# Side-chain changes in a minibinder for a TetR family regulator

The target is a bacterial TetR family transcriptional regulator.

Target sequence: MAFTDYETEQLHKALLKETRRCAVTLGMKKTSVDQLTKAIGIAKGSFYKFYESKEMAFFAVLESIHSELYGVADHALSEANGLPPSERAAEAVLAVCRRLSDTGDMVFIENDAKLLLQRLPEDVKNVHYHDDETHIRQLLEKYDLVPSRGISLAAATVRGLILTISHKEQIGELYPQVLETLVYGACRELFK

Starting binder sequence: QSLYDLGRMFNALVKRILEILKQNGITDPEVLDAMELYIYTKKAAIDDEDLPDEEKEAKLAALLAEFQGMSADELVVLARKAYEQRQAELAANQ

Co-folded model of the target and the binder:
């Protein structure tokens, strides 16, 4: 039985949502097409009406995470109007780090996203994927934030701060305060 | 050679098979949908095997070659069998 356009759209959303749930629990390698399709109530072969491969479904999850984090940073920057540049930037970085920590998305990003990006052809990635430096540059331009030591150092520093999320248990129960201290300190240096 | 490249080739093959079926008198959307589902269900079974990627690539390539080697008449027969099988599955689940 063919799906209506509305049913197709709703199933696509449900499949993406389930794929993201699996990304942060089972991981890409342990997630099967059968599990994904059973979870949303469609026949196994119907998966390919939505995605060319399992890898493409997880790539859509990666793109969704990046789009969400851009929105989180954008919102935080807009809400921090009136703060000095370094504090404005720090609020955006904190919002991103807190979202990544709360959703568990770092599990997928650390374990599977690098492998996924290695498996996919450059033409697919060039059309769909935007790296962190590109997103950071766009936000800085939008809000007229000029990093005194250049965009590349700012982007790399933000990546370093984000990576601490994977080690929060090693850092201990003060991690939220440690993260805040690190982010504000780094942003004071980056936006002198 | 990659799983992604084979998947793109597989999608192109499925589109070609459906066109061959239409050119050979299979115009019923339910039969075409059943054939598409049948072919993709075989792909999903391979994708879900607990095997190294290289072995999955070999199996997917073999499956692709199997369908590429089928005549229009063989494809028509298979499409009708896939439809009958799908109808039986739906009836058993009701």
């Amino acid at each position: 039985m063919a799906f209506t356009d509305y049913e197709t759209e709703q199933l696509h959303k449900a499949l993406l949502k389930e794929t993201r749930r699996c990304a942060v629990t089972l991981g890409m390698k342990k997630t099967s097409v059968d599990q994904l399709t059973k979870a949303i109530g469609i026949a196994k072969g119907s998966f390919y009406k939505f995605y060319e491969s399992k890898e493409m479904a997880f790539f859509a999850v990666l793109e969704s995470i990046h789009s969400e984090l851009y929105g989180v940073a954008d919102h935080a920057l807009s809400e921090a109007n009136g703060l000095p540049p370094s504090e404005r930037a720090a609020e955006a970085v904190l919002a991103v780090c807190r979202r990544l920590s709360d959703t568990g998305d770092m599990v997928f990003i650390e374990n599977d996203a690098k492998l996924l990006l290695q498996r996919l052809p450059e033409d697919v990635k060039n059309v769909h994927y935007h790296d962190d430096e590109t997103h950071i540059r766009q936000l800085l331009e939008k809000y007229d934030l000029v990093p005194s030591r250049g965009i590349s150092l700012a982007a790399a520093t933000v990546r370093g701060l984000i990576l601490t999320i994977s080690h929060k248990e090693q850092i201990g129960e003060l991690y939220p305060q440690v993260l805040e201290t690190l982010v504000y300190g780094a942003c004071r240096e980056l936006f002198k | 050679q990659s799983l992604y490249d084979l998947g793109r080739m597989f999608n192109a093959l499925v589109k070609r098979i459906l066109e061959i079926l239409k050119q050979n008198g299979i115009t019923d959307p339910e039969v075409l949908d059943a054939m598409e589902l049948y072919i993709y269900t075989k792909k999903a079974a391979i994708d879900d095997e607990d095997l190294p990627d290289e072995e999955k690539e070999a199996k997917l390539a073999a499956l692709l070659a199997e369908f590429q080697g089928m005549s229009a008449d063989e494809l028509v027969v298979l499409a009708r069998k896939a439809y009958e099988q799908r109808q039986a599955e739906l009836a058993a689940n009701q």

All structures here are computed, so every effect on binding is a prediction rather than a measurement.

## A44E

What happens when Ala44, in the binder's second helix, becomes glutamate?

Prediction: Binding is reduced. Alanine nestles against the target's Val33, Lys44 and Tyr48, where a longer, charged side chain probably fits poorly. The mutant cannot be placed reliably, and the starting design remains the current lead.

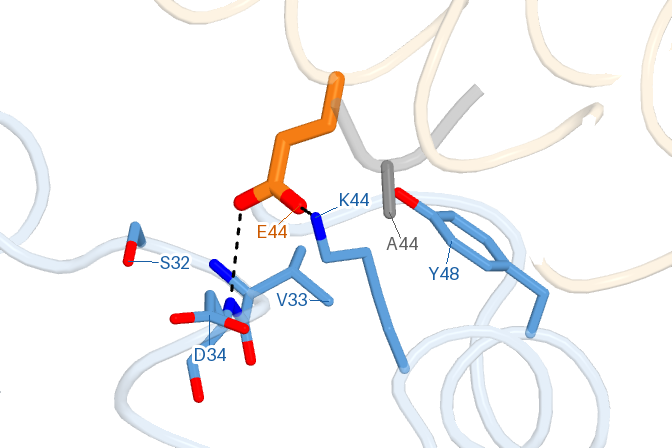
A44E is shown with the old side chain gray, the new one orange, and target residues, including Val33, Lys44 and Tyr48, blue. These views use one predicted model apiece and draw its polar contacts as dashes; the text follows the consensus of the predictions, so the two can differ.

## D48I

How does isoleucine fare in place of Asp48, a turn along the same helix?

Prediction: The effect is strongly negative. Aspartate touches target Ser32 and Val33 and hydrogen-bonds to the backbone of Val33 and Asp34. Isoleucine's contacts are uncertain, but its side chain cannot make those bonds.

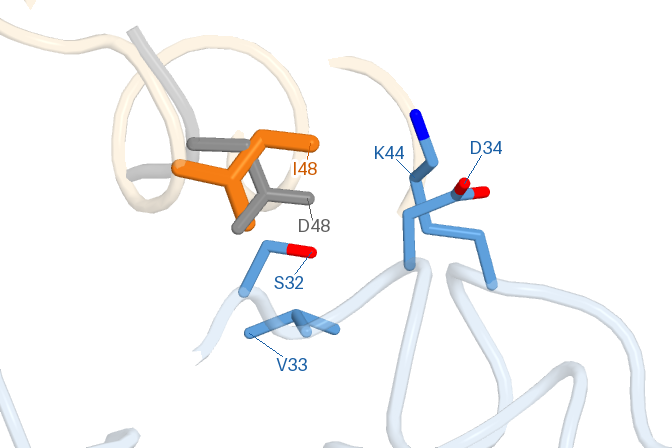
D48I is overlaid on the earlier pose beside target Ser32, Val33 and Asp34.

## L37F

What if the binder's Leu37, also in helix 2, becomes phenylalanine?

Prediction: Binding is greatly reduced. Leucine lies against target Ala43 and Gly45, small residues that let it approach the backbone. A rigid ring may fit awkwardly there, though no dependable pose confirms this.

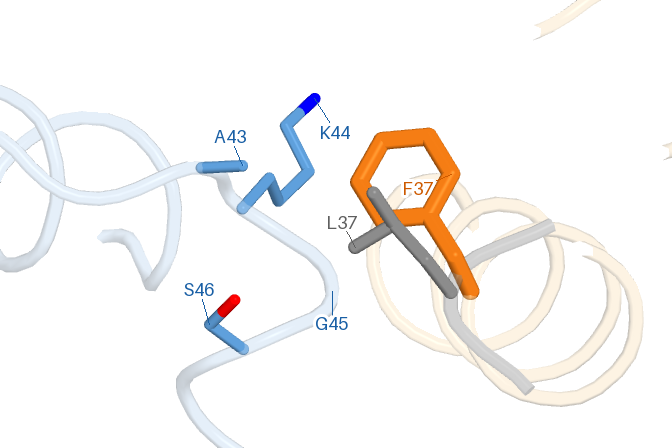
L37F appears with target Ala43, Lys44, Gly45 and Ser46.

## A44Y

How does tyrosine compare with alanine at binder position 44?

Prediction: The change has a large negative effect. The space between target Val33, Lys44 and Tyr48 accepts a methyl group but probably not a phenol ring. How this mutant would sit is unclear.

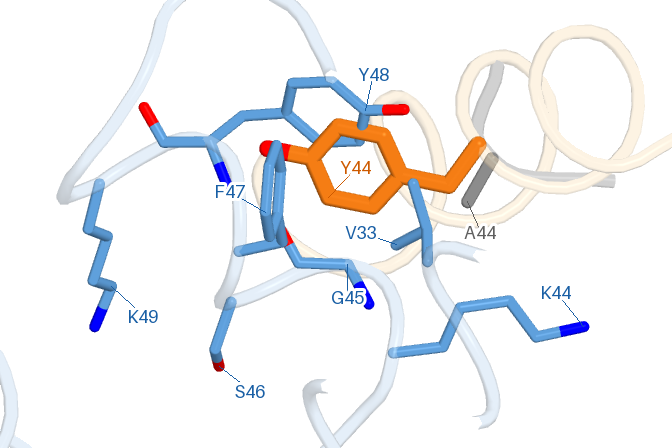
A44Y is laid onto the earlier pose near target Val33, Lys44 and Tyr48.

## A44F

And phenylalanine, the same ring without the hydroxyl?

Prediction: Binding is reduced relative to the current lead. Alanine's contacts with target Val33, Lys44 and Tyr48 give way to an uncertain placement. Since a purely nonpolar ring also loses, size seems to matter here.

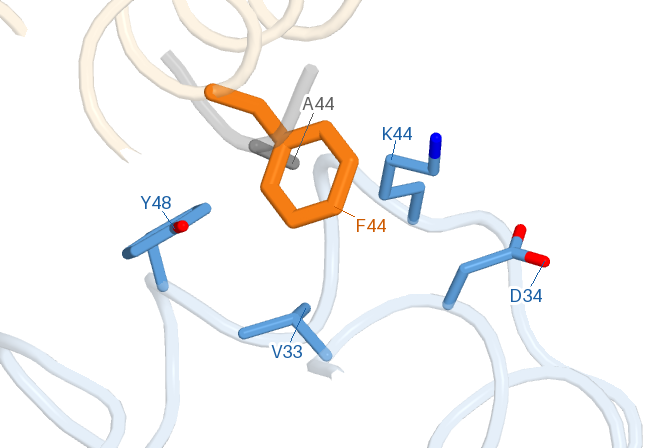
A44F is drawn among target Val33, Asp34, Lys44 and Tyr48.

## L37P

What does proline do in place of the binder's Leu37?

Prediction: The effect is negative. Proline lacks leucine's reach toward target Ala43 and Gly45, and, having no backbone amide hydrogen, may disturb helix 2. Without a reliable pose, both explanations are inferences.

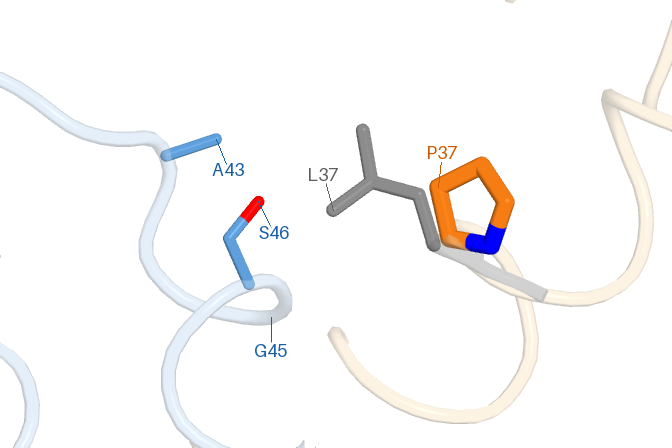
L37P is shown beside target Ala43, Gly45 and Ser46.

## L37Y

Suppose the binder's Leu37 becomes tyrosine instead: what follows?

Prediction: Binding is reduced. Tyrosine's contacts are unresolved, but like phenylalanine it may match the surface at target Ala43 and Gly45 less well than branched leucine does.

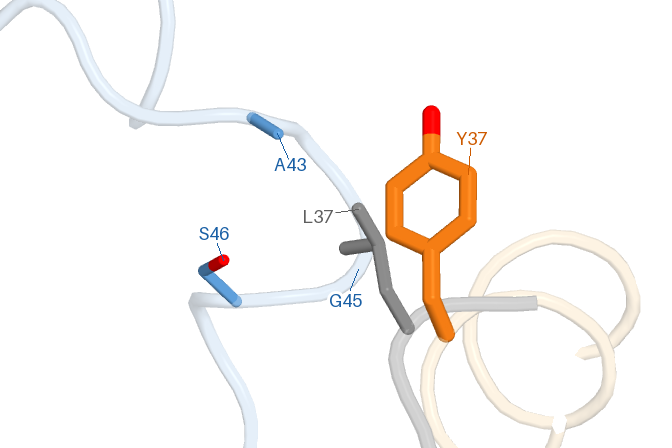
Target Ala43, Gly45 and Ser46 accompany L37Y.

## D48L

What comes of exchanging the binder's Asp48 for leucine?

Prediction: Binding is sharply reduced. Leucine resembles aspartate in shape but has no side-chain oxygens to bond with the backbone of target Val33 and Asp34. The mutant's placement is uncertain, yet the result suggests that shape alone is insufficient.

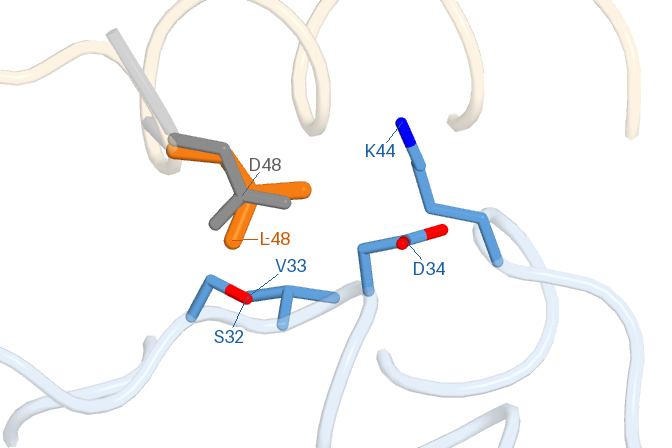
D48L is superimposed on the earlier pose with target Ser32, Val33 and Asp34.

## A44W

How does the binder respond to tryptophan at position 44?

Prediction: The effect is strongly negative. No trustworthy arrangement replaces alanine's fit against target Val33, Lys44 and Tyr48. Every replacement tried here is larger and ranks lower, which points to crowding.

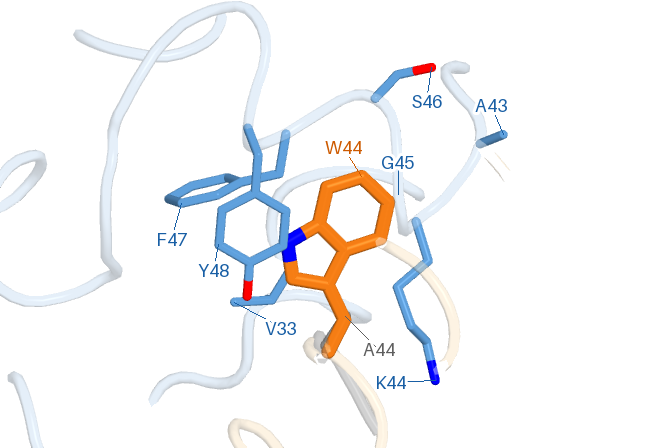
A44W is set onto the earlier pose among target Val33, Lys44, Gly45 and Tyr48.

## R8H

Over in the binder's first helix, what if Arg8 becomes histidine?

Prediction: Binding is essentially unchanged. Arginine's salt bridge to target Asp123 disappears, and histidine rests against target Glu52. The new contact may compensate, or the bridge may contribute little. The current lead keeps arginine.

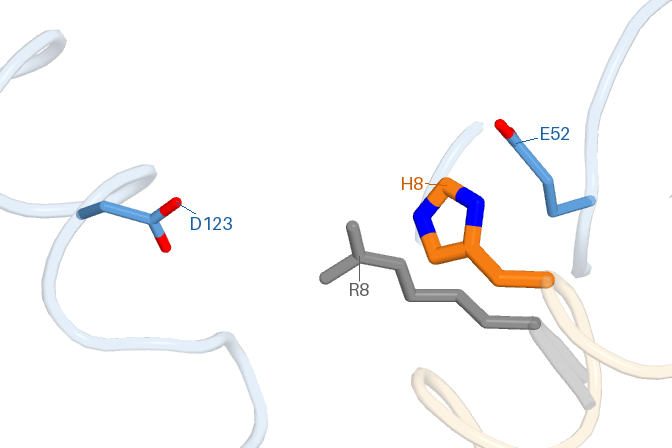
R8H appears with target Glu52 and Asp123.

## K43L

Back in helix 2, how does leucine compare with Lys43?

Prediction: The change has a negative effect. Lysine lies along target Tyr48 and hydrogen-bonds to the backbone of target Glu52. Leucine, whose placement is unclear, is shorter and has no amino group, and either difference could matter.

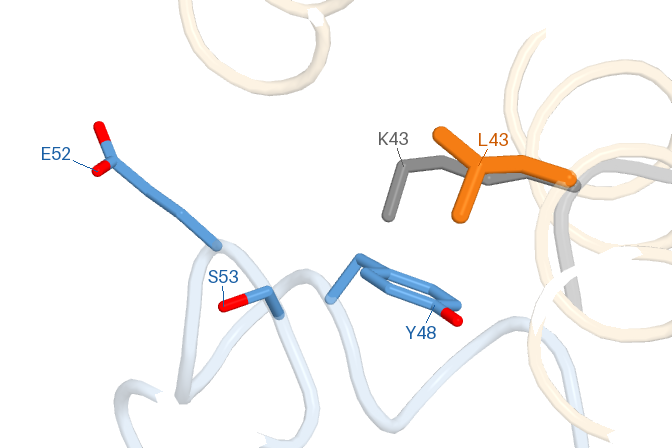
K43L is drawn with target Tyr48, Glu52 and Ser53.

## Y40W

What happens when the binder's Tyr40, in helix 2, becomes tryptophan?

Prediction: Binding is reduced. Tyrosine sits against target Gly45 and Tyr48, and the broader double ring may not fit the same space. The mutant's pose is too uncertain to say more.

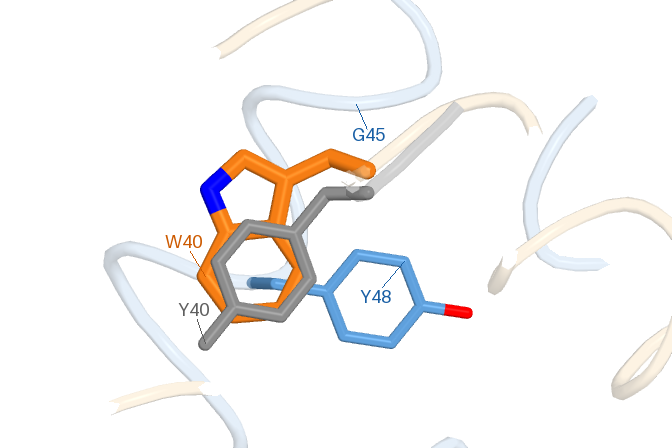
Y40W is shown beside target Gly45 and Tyr48.

## D48H

How does a polar ring, histidine, fare in place of the binder's Asp48?

Prediction: Binding is greatly reduced. Histidine can form hydrogen bonds, but probably cannot mimic a compact carboxylate at the backbone of target Val33 and Asp34. No reliable pose emerges, and the starting design is still the current lead.

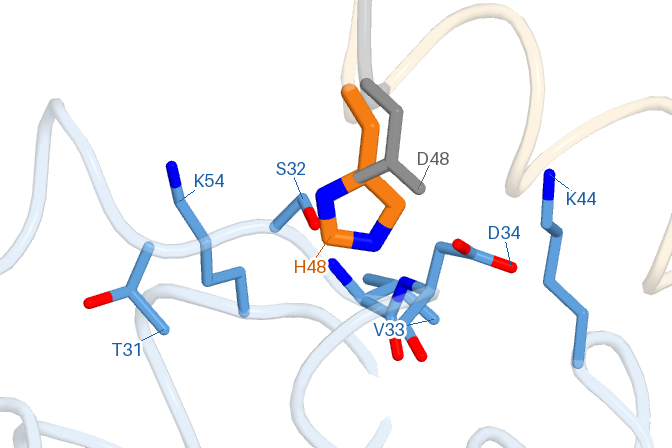
D48H is overlaid on the earlier pose near target Ser32, Val33 and Asp34.

## Y4M

What does methionine do in place of Tyr4, in the binder's first helix?

Prediction: Binding is greatly improved. Tyrosine contacts target Met56, Pro121 and Val124, whereas methionine keeps the first two, leaves Val124 and adds Glu55 and Leu120. Its flexible chain may settle better into this largely nonpolar patch.

Nearby, binder Leu3 now meets target Glu55, while binder Arg8 gains a salt bridge to target Glu52 and a contact with Pro121. This mutant becomes the current lead.

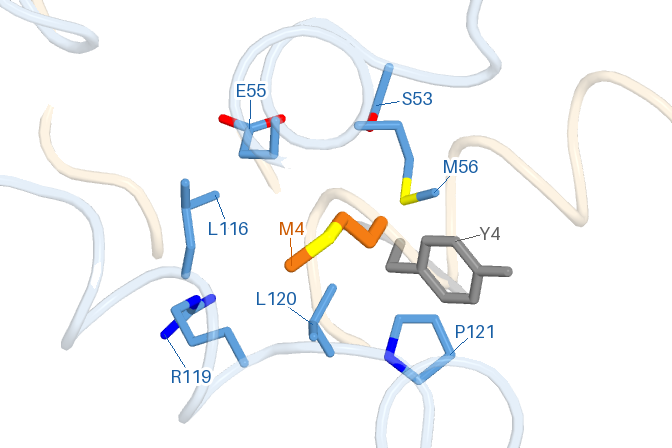
Y4M appears among target Glu55, Met56, Leu120 and Pro121.

## A45D

With Met4 in place, what if the binder's Ala45, in helix 2, becomes aspartate?

Prediction: The effect is positive. Alanine only grazes target Lys44, while aspartate forms a salt bridge with it. That pairing apparently outweighs the loss of a bridge between binder Glu57 and target Arg119. The change joins Y4M in the current lead.

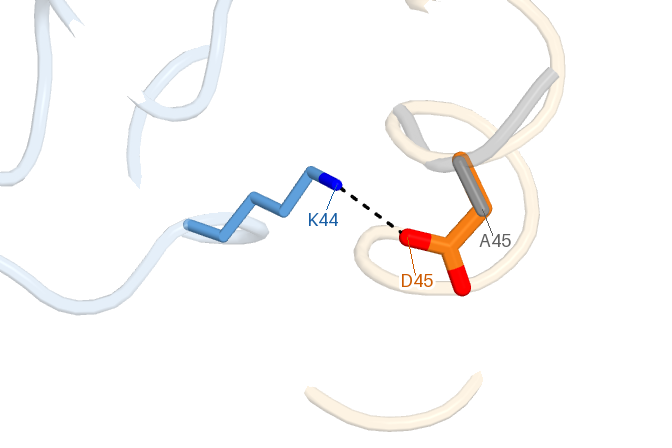
A45D is shown with target Lys44.

## N11K

How does lysine compare with Asn11 in the binder's first helix?

Prediction: Binding is improved. Asparagine scarcely reaches target Tyr48 and Glu52, but the longer, positive lysine lies against Glu52 and forms a salt bridge, which probably explains the gain. Binder Lys43 loses its hydrogen bond to that residue's backbone. The current lead now also carries N11K.

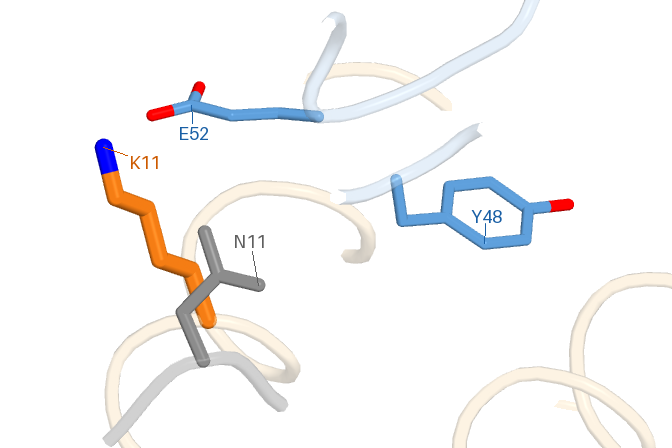
N11K is drawn beside target Tyr48 and Glu52.

## M4F

What follows when the binder's Met4 becomes phenylalanine?

Prediction: Binding is about the same. The ring retains methionine's contacts with target Glu55, Met56, Leu120 and Pro121 and adds Leu116 and Arg119. The contacts do not explain why this wider footprint brings no gain. Methionine stays.

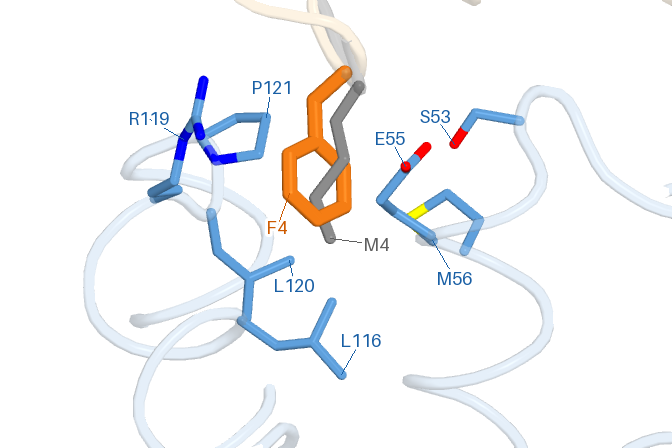
M4F appears with target Glu55, Met56, Leu116, Arg119, Leu120 and Pro121.

## Y4M/A45D/N11K

The best design overall carries Y4M/A45D/N11K, and its predicted binding is greatly improved over the start, with a confidently modeled interface.

Final binder sequence: QSLMDLGRMFKALVKRILEILKQNGITDPEVLDAMELYIYTKKADIDDEDLPDEEKEAKLAALLAEFQGMSADELVVLARKAYEQRQAELAANQ

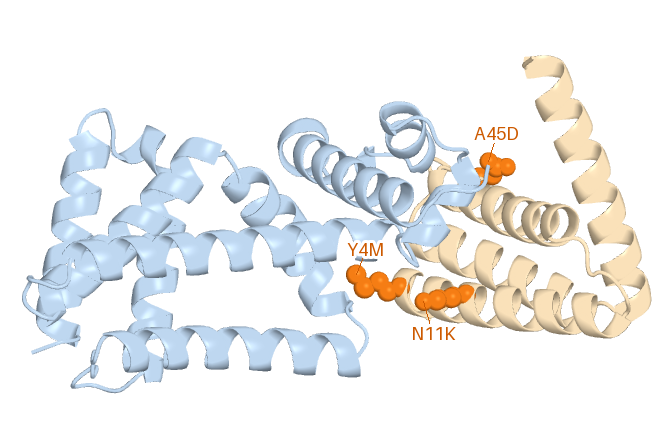
The whole final complex shows the target in pale blue and the binder in pale orange, with the Y4M/A45D/N11K side chains as orange spheres.

So what does this target want from a binder? Along binder helix 2, the predictions favor a close fit: branched Leu37 against target Ala43 and Gly45, Tyr40 and Lys43 against target Tyr48, and a small Ala44 beside target Val33. They strongly favor Asp48 on the binder, which bonds to the target backbone and, in the final model, also pairs with target Lys44. Binder Asp47 and Asp53 engage target Tyr48 and Arg119 respectively, though no mutant tests their importance.

At binder position 4, the predictions prefer nonpolar methionine, or about equally phenylalanine, for the patch around target Met56, Leu120 and Pro121. They also reward complementary charges where contact is otherwise marginal, with binder Asp45 facing target Lys44 and binder Lys11 facing target Glu52.

On the binder, they disfavor larger side chains at 44, rings or proline at 37, tryptophan at 40, leucine at 43 and loss of the carboxylate at 48.